# Reviewing an antibody Fv against cystatin-B

The target is cystatin-B from Cyprinoidei: MPGGFTSVRPVTPEVTNICLKVKSDIEEKAGTNFEVYTPLSFASQVVQGTNYRVKVNVGGDACVHAMIFEALPVYGGKLTVTRVQYPKSLCDPLIRF

The starting heavy-chain and light-chain variable domains are: VH: EVQLVESGGGLVQPGGSLRLSCAASGFTFSKHNIHWVRQAPGKGLEWVASINVKRGTTSYADSVKGRFTISADTSKNTAYLQMNSLRAEDTAVYYCARNNPRLPGPLFAYWGQGTLVTVSS VL: DIQMTQSPSSLSASVGDRVTITCRASQSVSSWLAWYQQKPGKAPKLLIYSASSLASGVPSRFSGSRSGTDFTLTISSLQPEDFATYYCQQVNTDNPFGATFGQGTKVEIK

Here is the predicted structure of the unmutated complex.
């Protein structure tokens, strides 16, 4: 059953790992290669799987915001980057796309 | 020294084609994004097209989508803009630009001198 | 797409004047804005990025600031070489290759 997104929280080790696994997919949609890639914060939404809205610092004041879908374990837990917003600033709120 | 040199501009009739070249030097061409930005006489700047040379990923302004194709040849350190089905409103100075890789986004830190394209009967 | 509205479209000023130029974004989704200077017959030159950061070699009389969707370029004491056209540029975050420019502000000698 879908719910709303949670409040924004600092990344956990699990969310950090998700961000790292999809780095190349985020770079492709952002149109650049990130030398600095530090996940900062996220919000999540339970659907048939989980949507993550993430903020990743990519150097200095610059960030990328991404939407990542994680499928349920029964479907292999596949990660899909569905949307990217770039560039964003550190102070740009992590809001709905 | 980073250099971008545009060439291939000229006079062409509506419906015609031109290919612009952007010869690059002073940097590792395959590691950068190359952009075309145009300026109609007496008017402002308009982004046209971009390519991530390493990935081959391209993007176009709606005004040129389907008519223009950006490409890159890493063996020649040159980007191209193939312009087809040209219209009078495509008349402009076409600049080639490059990002600064230490700054995010399409930030046009380096520019060529431009090449003029005139589309008229 | 994001529309950028610059004001004024032109202004006349004297050497030594404080000049301000405003750029307003149609949407409040990105804080990433750049300013460019263009002299006649020349390519544009990057002045400011990320709303307030000076590009390399740009004199300190130039500054940028942000208030909501309004971005301001200020020249604290106008010099003869500052008579030019100024463009703001915001990044379209949904098309990270692309950019949207304001229509320009021409700064002329009074």
């Amino acid at each position: 059953m879908p719910g709303g997104f949670t409040s924004v929280r600092p990344v956990t080790p699990e969310v950090t790992n998700i961000c790292l696994k999809v780095k190349s997919d985020i770079e492709e949609k952002a149109g650049t290669n990130f030398e600095v890639y530090t996940p900062l914060s996220f919000a999540s939404q339970v659907v048939q799987g989980t949507n993550y809205r993430v903020k990743v610092n990519v150097g200095g004041d610059a960030c990328v915001h991404a939407m990542i879908f994680e499928a349920l374990p029964v479907y292999g837990g596949k990660l899909t980057v569905t949307r990217v917003q770039y560039p964003k600033s550190l102070c740009d709120p992590l809001i709905r796309f | 020294e980073v250099q971008l040199v545009e060439s291939g501009g000229g006079l062409v009739q509506p419906g015609g084609s031109l290919r612009l070249s952007c010869a690059a030097s002073g940097f590792t061409f395959s590691k950068h994004n190359i952009h075309w930005v145009r300026q109609a006489p007496g008017k402002g700047l308009e982004w046209v097209a971009s390519i991530n040379v390493k990935r081959g990923t391209t993007s176009y302004a709606d005004s040129v989508k389907g008519r223009f194709t950006i490409s890159a040849d890493t063996s020649k350190n040159t980007a191209y803009l193939q312009m087809n089905s040209l219209r009078a409103e495509d008349t402009a100075v076409y600049y080639c630009a490059r990002n600064n890789p230490r700054l995010p986004g399409p930030l046009f830190a380096y520019w060529g001198q431009g090449t003029l394209v005139t589309v008229s009967s | 797409d994001i529309q950028m509205t610059q004001s004024p479209s032109s202004l006349s000023a004297s050497v030594g004047d404080r000049v301000t130029i405003t750029c307003r974004a149609s949407q409040s989704v990105s804080s990433w804005l750049a300013w460019y200077q263009q002299k006649p017959g020349k390519a544009p030159k990057l002045l400011i990025y990320s709303a307030s950061s000076l590009a390399s070699g740009v004199p300190s009389r130039f500054s940028g600031s942000r208030s909501g969707t309004d971005f301001t370029l200020t020249i604290s004491s106008l010099q003869p070489e500052d008579f030019a056209t100024y463009y703001c540029q915001q990044v379209n975050t949904d098309n990270p290759f692309g950019a949207t420019f304001g229509q320009g502000t021409k700064v002329e000698i009074k």

The site comprises a target helix from S24 to A30, the following loop from G31 to E35, and a neighboring surface formed by A62 and R83 through S89. Heavy-chain CDR-H1 and CDR-H2 face the helix and its loop, while CDR-H3 and the light chain gather around target Y86 and P87.

Numbering is sequential along each chain. All structures and binding effects here are computed predictions, not experimental results. Each trial modifies the incumbent, the best design so far, and is compared with it.

## The G31 loop and the light-chain surface

Trial 1 makes heavy-chain N33S, replacing a CDR-H1 asparagine that hydrogen-bonds to the backbone of target G31. Predicted affinity is essentially unchanged, and the incumbent stays. Serine makes no lasting contact, suggesting that the bond contributes little.

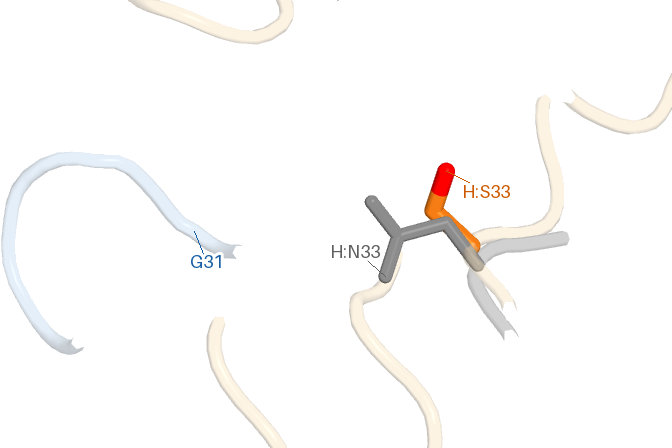
Heavy-chain N33S beside target G31, with the old side chain gray, the new one orange and target residues blue. In every panel, a dashed line is a polar contact in that particular model; only those that persist from model to model count as bonds in the text.

Trial 2 combines light-chain S50I and P96I. S50, in CDR-L2, grazes target D61 and S89; P96, in CDR-L3, rests against target A30 and Y86. Predicted affinity is lower. No reliable binding arrangement emerges, so the contacts cannot show which isoleucine is responsible.

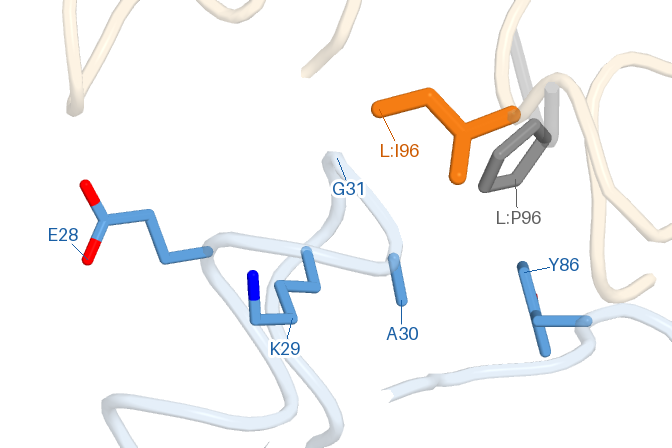
Light-chain P96I near target A30, G31 and Y86.

Trial 3 pairs light-chain W32N with S50Y, replacing the CDR-L1 tryptophan that lies against target A62 and P87 and the same peripheral serine. Predicted affinity is much lower, again without a dependable pose. Losing a broad ring against proline is a plausible cause, but so is added bulk at position 50.

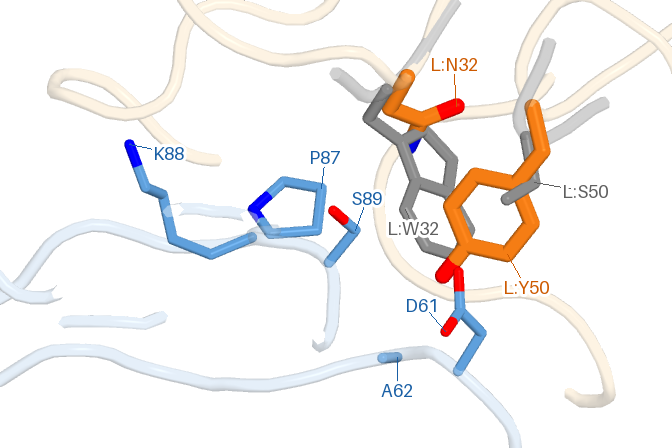
Light-chain W32N and S50Y near target D61, A62, P87 and S89.

Trial 4 revisits the asparagine bonded to target G31 with heavy-chain N33Y. Predicted affinity is higher, and this design becomes the incumbent. Tyrosine covers target G31, T32 and N33 and hydrogen-bonds to target E28. Its ring probably suits the exposed surface around glycine, while its length brings the hydroxyl to the helix. Neighbors adjust too: heavy-chain R55 exchanges its salt bridge with target E27 for one with D25, and heavy-chain K31 and K54 engage target N33.

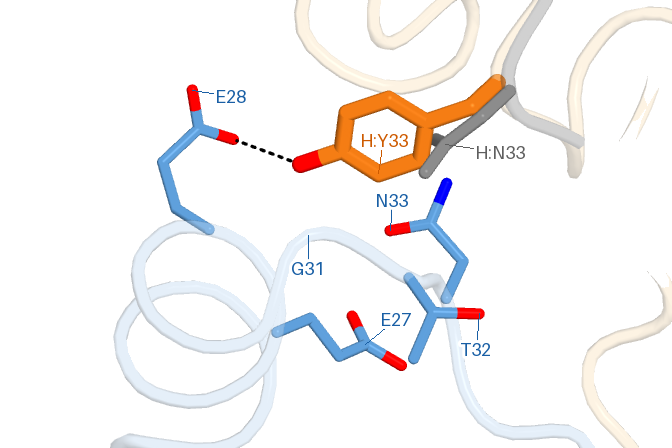
Heavy-chain N33Y near target E28, G31, T32 and N33, with the old binder superimposed on the new pose.

Trial 5 combines heavy-chain Y33H and P104Y, changing that tyrosine and a CDR-H3 proline that now touches target P87. The pair has lower predicted affinity. The binder shifts, histidine retains only the contact with target G31, and the new tyrosine meets target A62. Reduced loop coverage may contribute, though neither replacement is isolated.

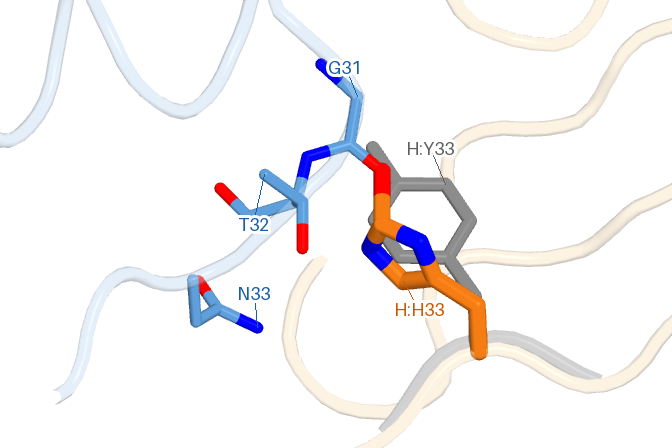
Heavy-chain Y33H near target G31, T32 and N33, with the old binder superimposed on the new pose.

## Around target N33 and E35

In trial 6, heavy-chain K31A shortens a CDR-H1 residue whose backbone hydrogen-bonds to target N33. Predicted affinity holds steady, so the incumbent remains. Alanine keeps the bond, which evidently needs no lysine side chain.

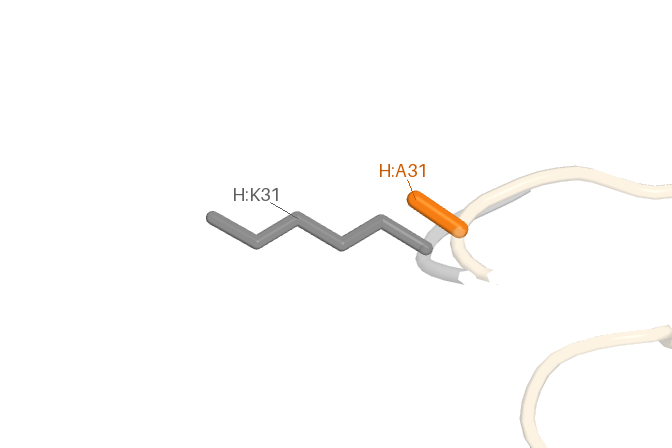
Heavy-chain K31A, with no target residue close enough to be drawn.

Trial 7 introduces heavy-chain K54Y in CDR-H2, where lysine forms a salt bridge with target E27 and leans on target N33. Predicted affinity is about the same, and lysine is retained. Tyrosine only brushes target S24 and N33, but hydrogen bonds appear elsewhere, including between heavy-chain R55 and target S24. These may compensate, or the salt bridge may be worth little.

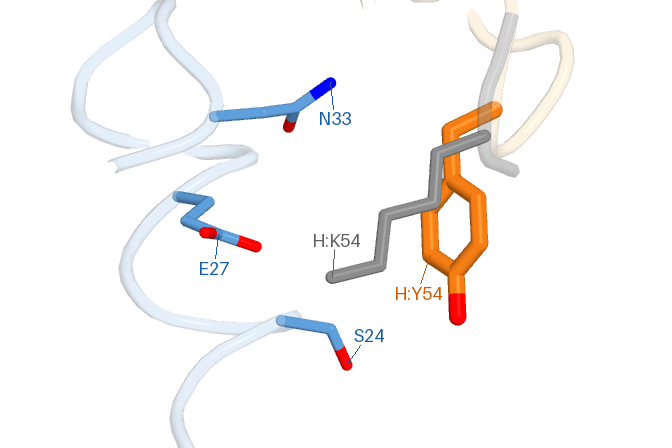
Heavy-chain K54Y near target S24, E27 and N33.

Trial 8, heavy-chain P101G, removes a CDR-H3 ring that sits against target E35. The result is lower predicted affinity. Glycine scarcely reaches target N33 and E35, and heavy-chain N99 loses its hydrogen bond to target T32. Less contact surface and a more flexible loop are both plausible costs.

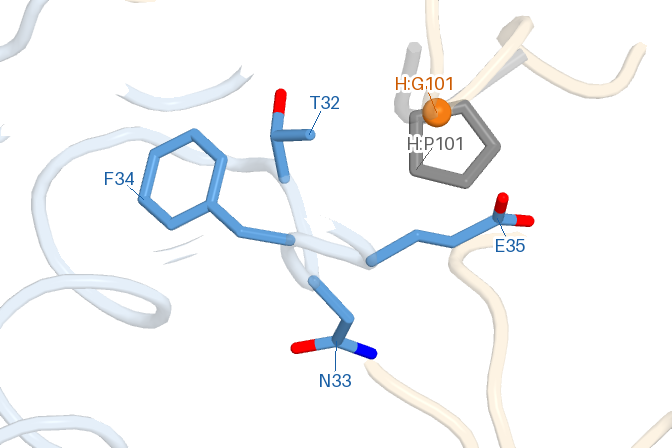
Heavy-chain P101G beside target T32 through E35.

Trial 9 makes heavy-chain G105R and P106L in CDR-H3. The glycine backbone hydrogen-bonds to target Y86, and the proline packs against that same residue. Predicted affinity is far lower, and the complex cannot be placed with confidence. Arginine may be too large here, although the leucine could also contribute.

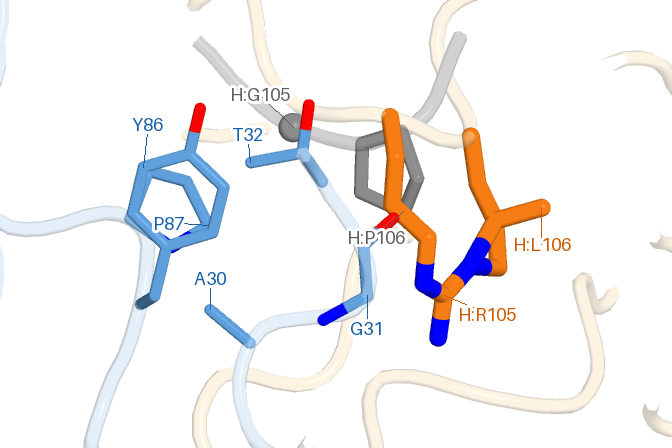
Heavy-chain G105R and P106L near target G31, T32, Y86 and P87.

Trial 10 tests heavy-chain H32N at a CDR-H1 position only lightly touching target N33 and E35. Predicted affinity is lower. Asparagine still skims target N33, but other contacts disappear, including those of heavy-chain K54 with target N33 and light-chain W32 with target S89. Histidine may support the surrounding loops; its own contacts do not explain the result.

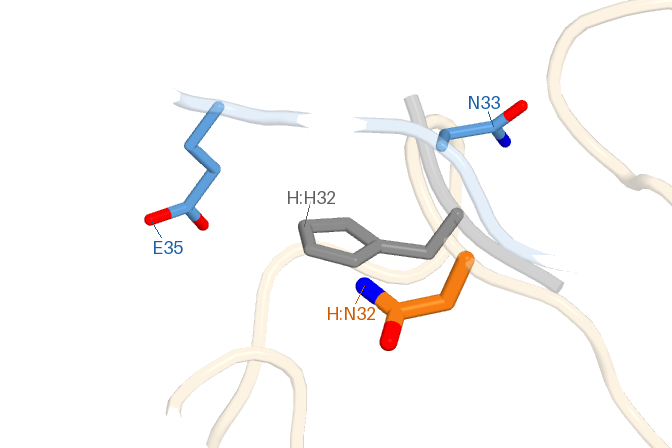
Heavy-chain H32N near target N33 and E35.

In trial 11, heavy-chain R102K replaces the CDR-H3 arginine that forms a salt bridge with target E35. There is no appreciable change in predicted affinity, and arginine stays. Lysine lies against E35 without the bridge, so proximity and positive charge may suffice.

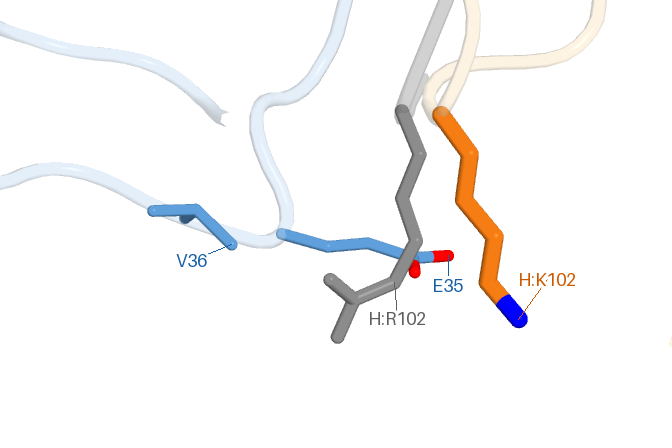
Heavy-chain R102K near target E35 and V36.

Trial 12 combines heavy-chain K31D and Y33N, changing the residue whose backbone bonds to target N33 and the tyrosine spanning target E28 and the G31 loop. Together they give lower predicted affinity. Aspartate makes no stable contact, and asparagine returns to its original bond with target G31. Undoing trial 4 could explain the loss, though an acid near this acidic surface may add to it.

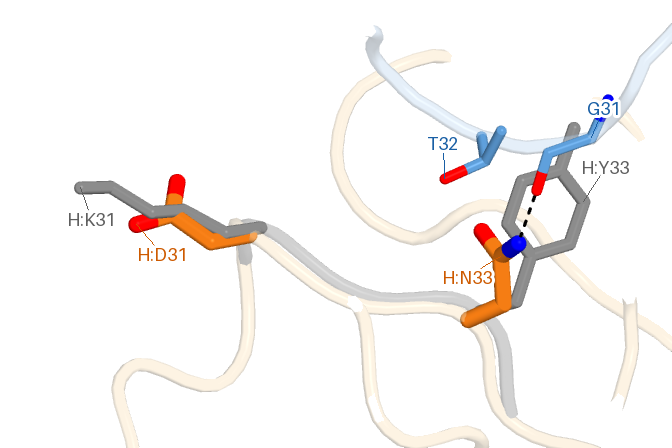
Heavy-chain K31D and Y33N near target G31 and T32, with the old binder superimposed on the new pose.

Trial 13 returns to the proline against target E35 with heavy-chain P101N. Predicted affinity is comparable, leaving the incumbent in place. Asparagine contacts target N33 and E35 and hydrogen-bonds to the N33 backbone. Heavy-chain N99 loses its bond to target T32, just as with glycine, so that loss alone seems insufficient to explain trial 8. A side chain that fills this space appears more important than proline itself.

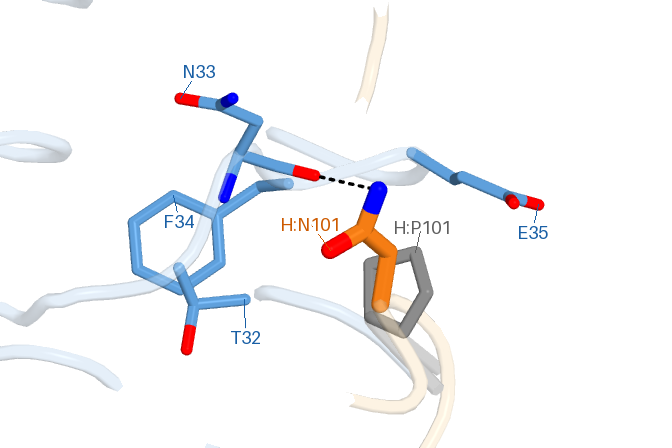
Heavy-chain P101N beside target T32 through E35.

Trial 14 makes heavy-chain H32Y and Y33S, replacing the histidine near target N33 and E35 and the tyrosine covering the G31 loop. Predicted affinity comes out lower. The new tyrosine finds no consistent partner, and serine hardly touches target G31. A ring at position 32 apparently cannot stand in for one at 33, though the two effects are not separated.

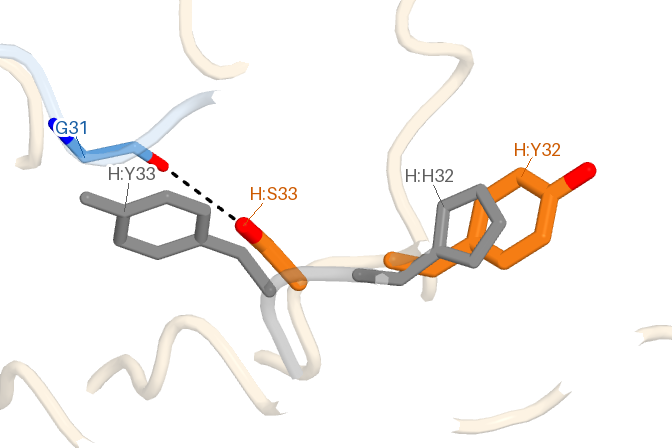
Heavy-chain H32Y and Y33S near target G31, with the old binder superimposed on the new pose.

## CDR-H3 and CDR-L3 around target Y86

Trial 15 pairs heavy-chain P106I with light-chain T93N. The proline contacts target Y86, and the CDR-L3 threonine contacts target Q85 and Y86. Predicted affinity is much higher, and both replacements enter the incumbent. Isoleucine settles against target G31 and T32. Asparagine lies along target Y86 and P87 with a backbone-to-backbone hydrogen bond to Y86, while light-chain D94 gains a bond to target Q85.

The pair may improve the fit to both target loops, but neither replacement can take the credit alone. Threonine makes the same backbone bond in the starting design, so it is not specific to asparagine.

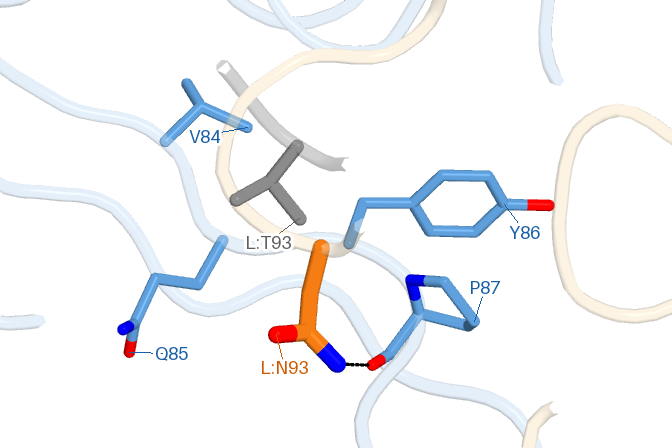
Light-chain T93N beside target V84, Q85, Y86 and P87.

Trial 16 introduces heavy-chain L103V and G105I at CDR-H3 positions that both hydrogen-bond through their backbones to target Y86. Predicted affinity is much lower. The pose moves and both bonds vanish, leaving valine at the edge of target G59 and G60 and isoleucine against target A62. These beta-branched side chains may disfavor the loop shape that holds Y86.

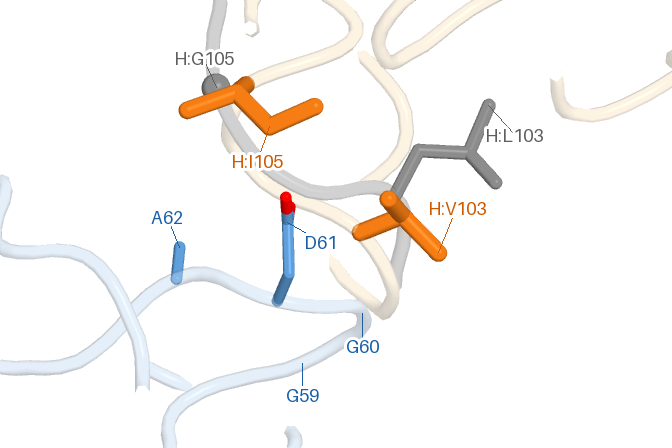
Heavy-chain L103V and G105I near target G59 through A62, with the old binder superimposed on the new pose.

Trial 17, heavy-chain P104T, replaces the intervening proline, which rests on target P87. Predicted affinity is far lower. Threonine touches target A62, Y86 and P87, yet heavy-chain Y33 and N52 lose contacts with target N33. Proline probably holds the loop in a shape that lets the rest of the binder seat well, which would also fit trial 5.

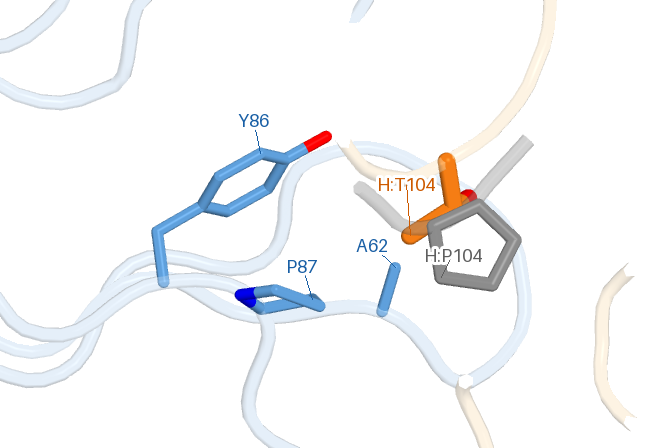
Heavy-chain P104T near target A62, Y86 and P87.

Trial 18 makes heavy-chain G105A, adding a methyl group to the glycine bonded to target Y86. This gives much lower predicted affinity. Alanine contacts target T32, but the Y86 bond is gone. The position likely needs glycine's small size or backbone freedom, consistent with the arginine and isoleucine variants.

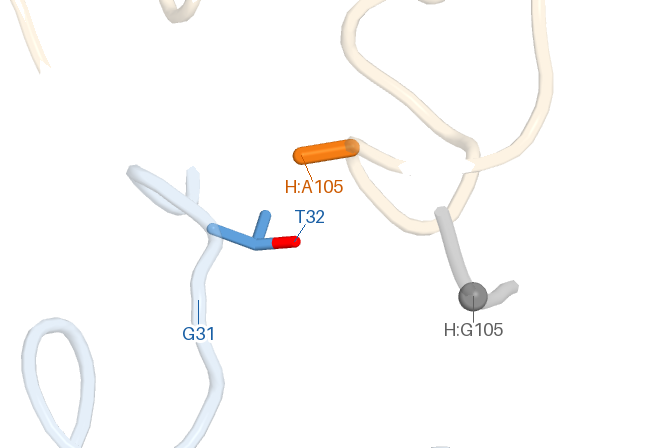
Heavy-chain G105A near target G31 and T32, with the old binder superimposed on the new pose.

## The whole interface

The best design comes from trial 15 and carries heavy-chain N33Y and P106I with light-chain T93N. Its predicted affinity is far higher than that of the start, and its modelled interface is moderately confident.

Its sequences are: VH: EVQLVESGGGLVQPGGSLRLSCAASGFTFSKHYIHWVRQAPGKGLEWVASINVKRGTTSYADSVKGRFTISADTSKNTAYLQMNSLRAEDTAVYYCARNNPRLPGILFAYWGQGTLVTVSS VL: DIQMTQSPSSLSASVGDRVTITCRASQSVSSWLAWYQQKPGKAPKLLIYSASSLASGVPSRFSGSRSGTDFTLTISSLQPEDFATYYCQQVNNDNPFGATFGQGTKVEIK

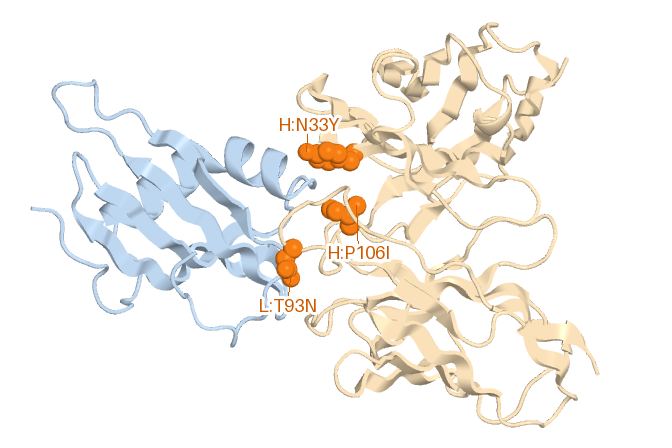
The final complex, with the target pale blue, the binder pale orange and side chains that differ from the start shown as orange spheres.

The predictions favor a binder that covers the target's G31 loop while holding Y86 through backbone hydrogen bonds. That calls for tyrosine at heavy-chain 33, reaching target E28, and for proline and glycine at heavy-chain 104 and 105. Nonpolar heavy-chain I106 and polar light-chain N93 are favored as a pair. Heavy-chain 32 prefers histidine to asparagine, and 101 accepts proline or asparagine.

Heavy-chain 31, 54 and 102 tolerate the single replacements tried. The salt bridges from heavy-chain R55 to target D25 and E28, and from light-chain D94 to target R83, suit the local charges but remain untested. Light-chain W32, S50 and P96 are sensible to retain, although the evidence comes only from paired changes.

The predictions argue against shrinking heavy-chain Y33, putting glycine at heavy-chain 101, replacing heavy-chain P104, or adding any side chain at heavy-chain 105.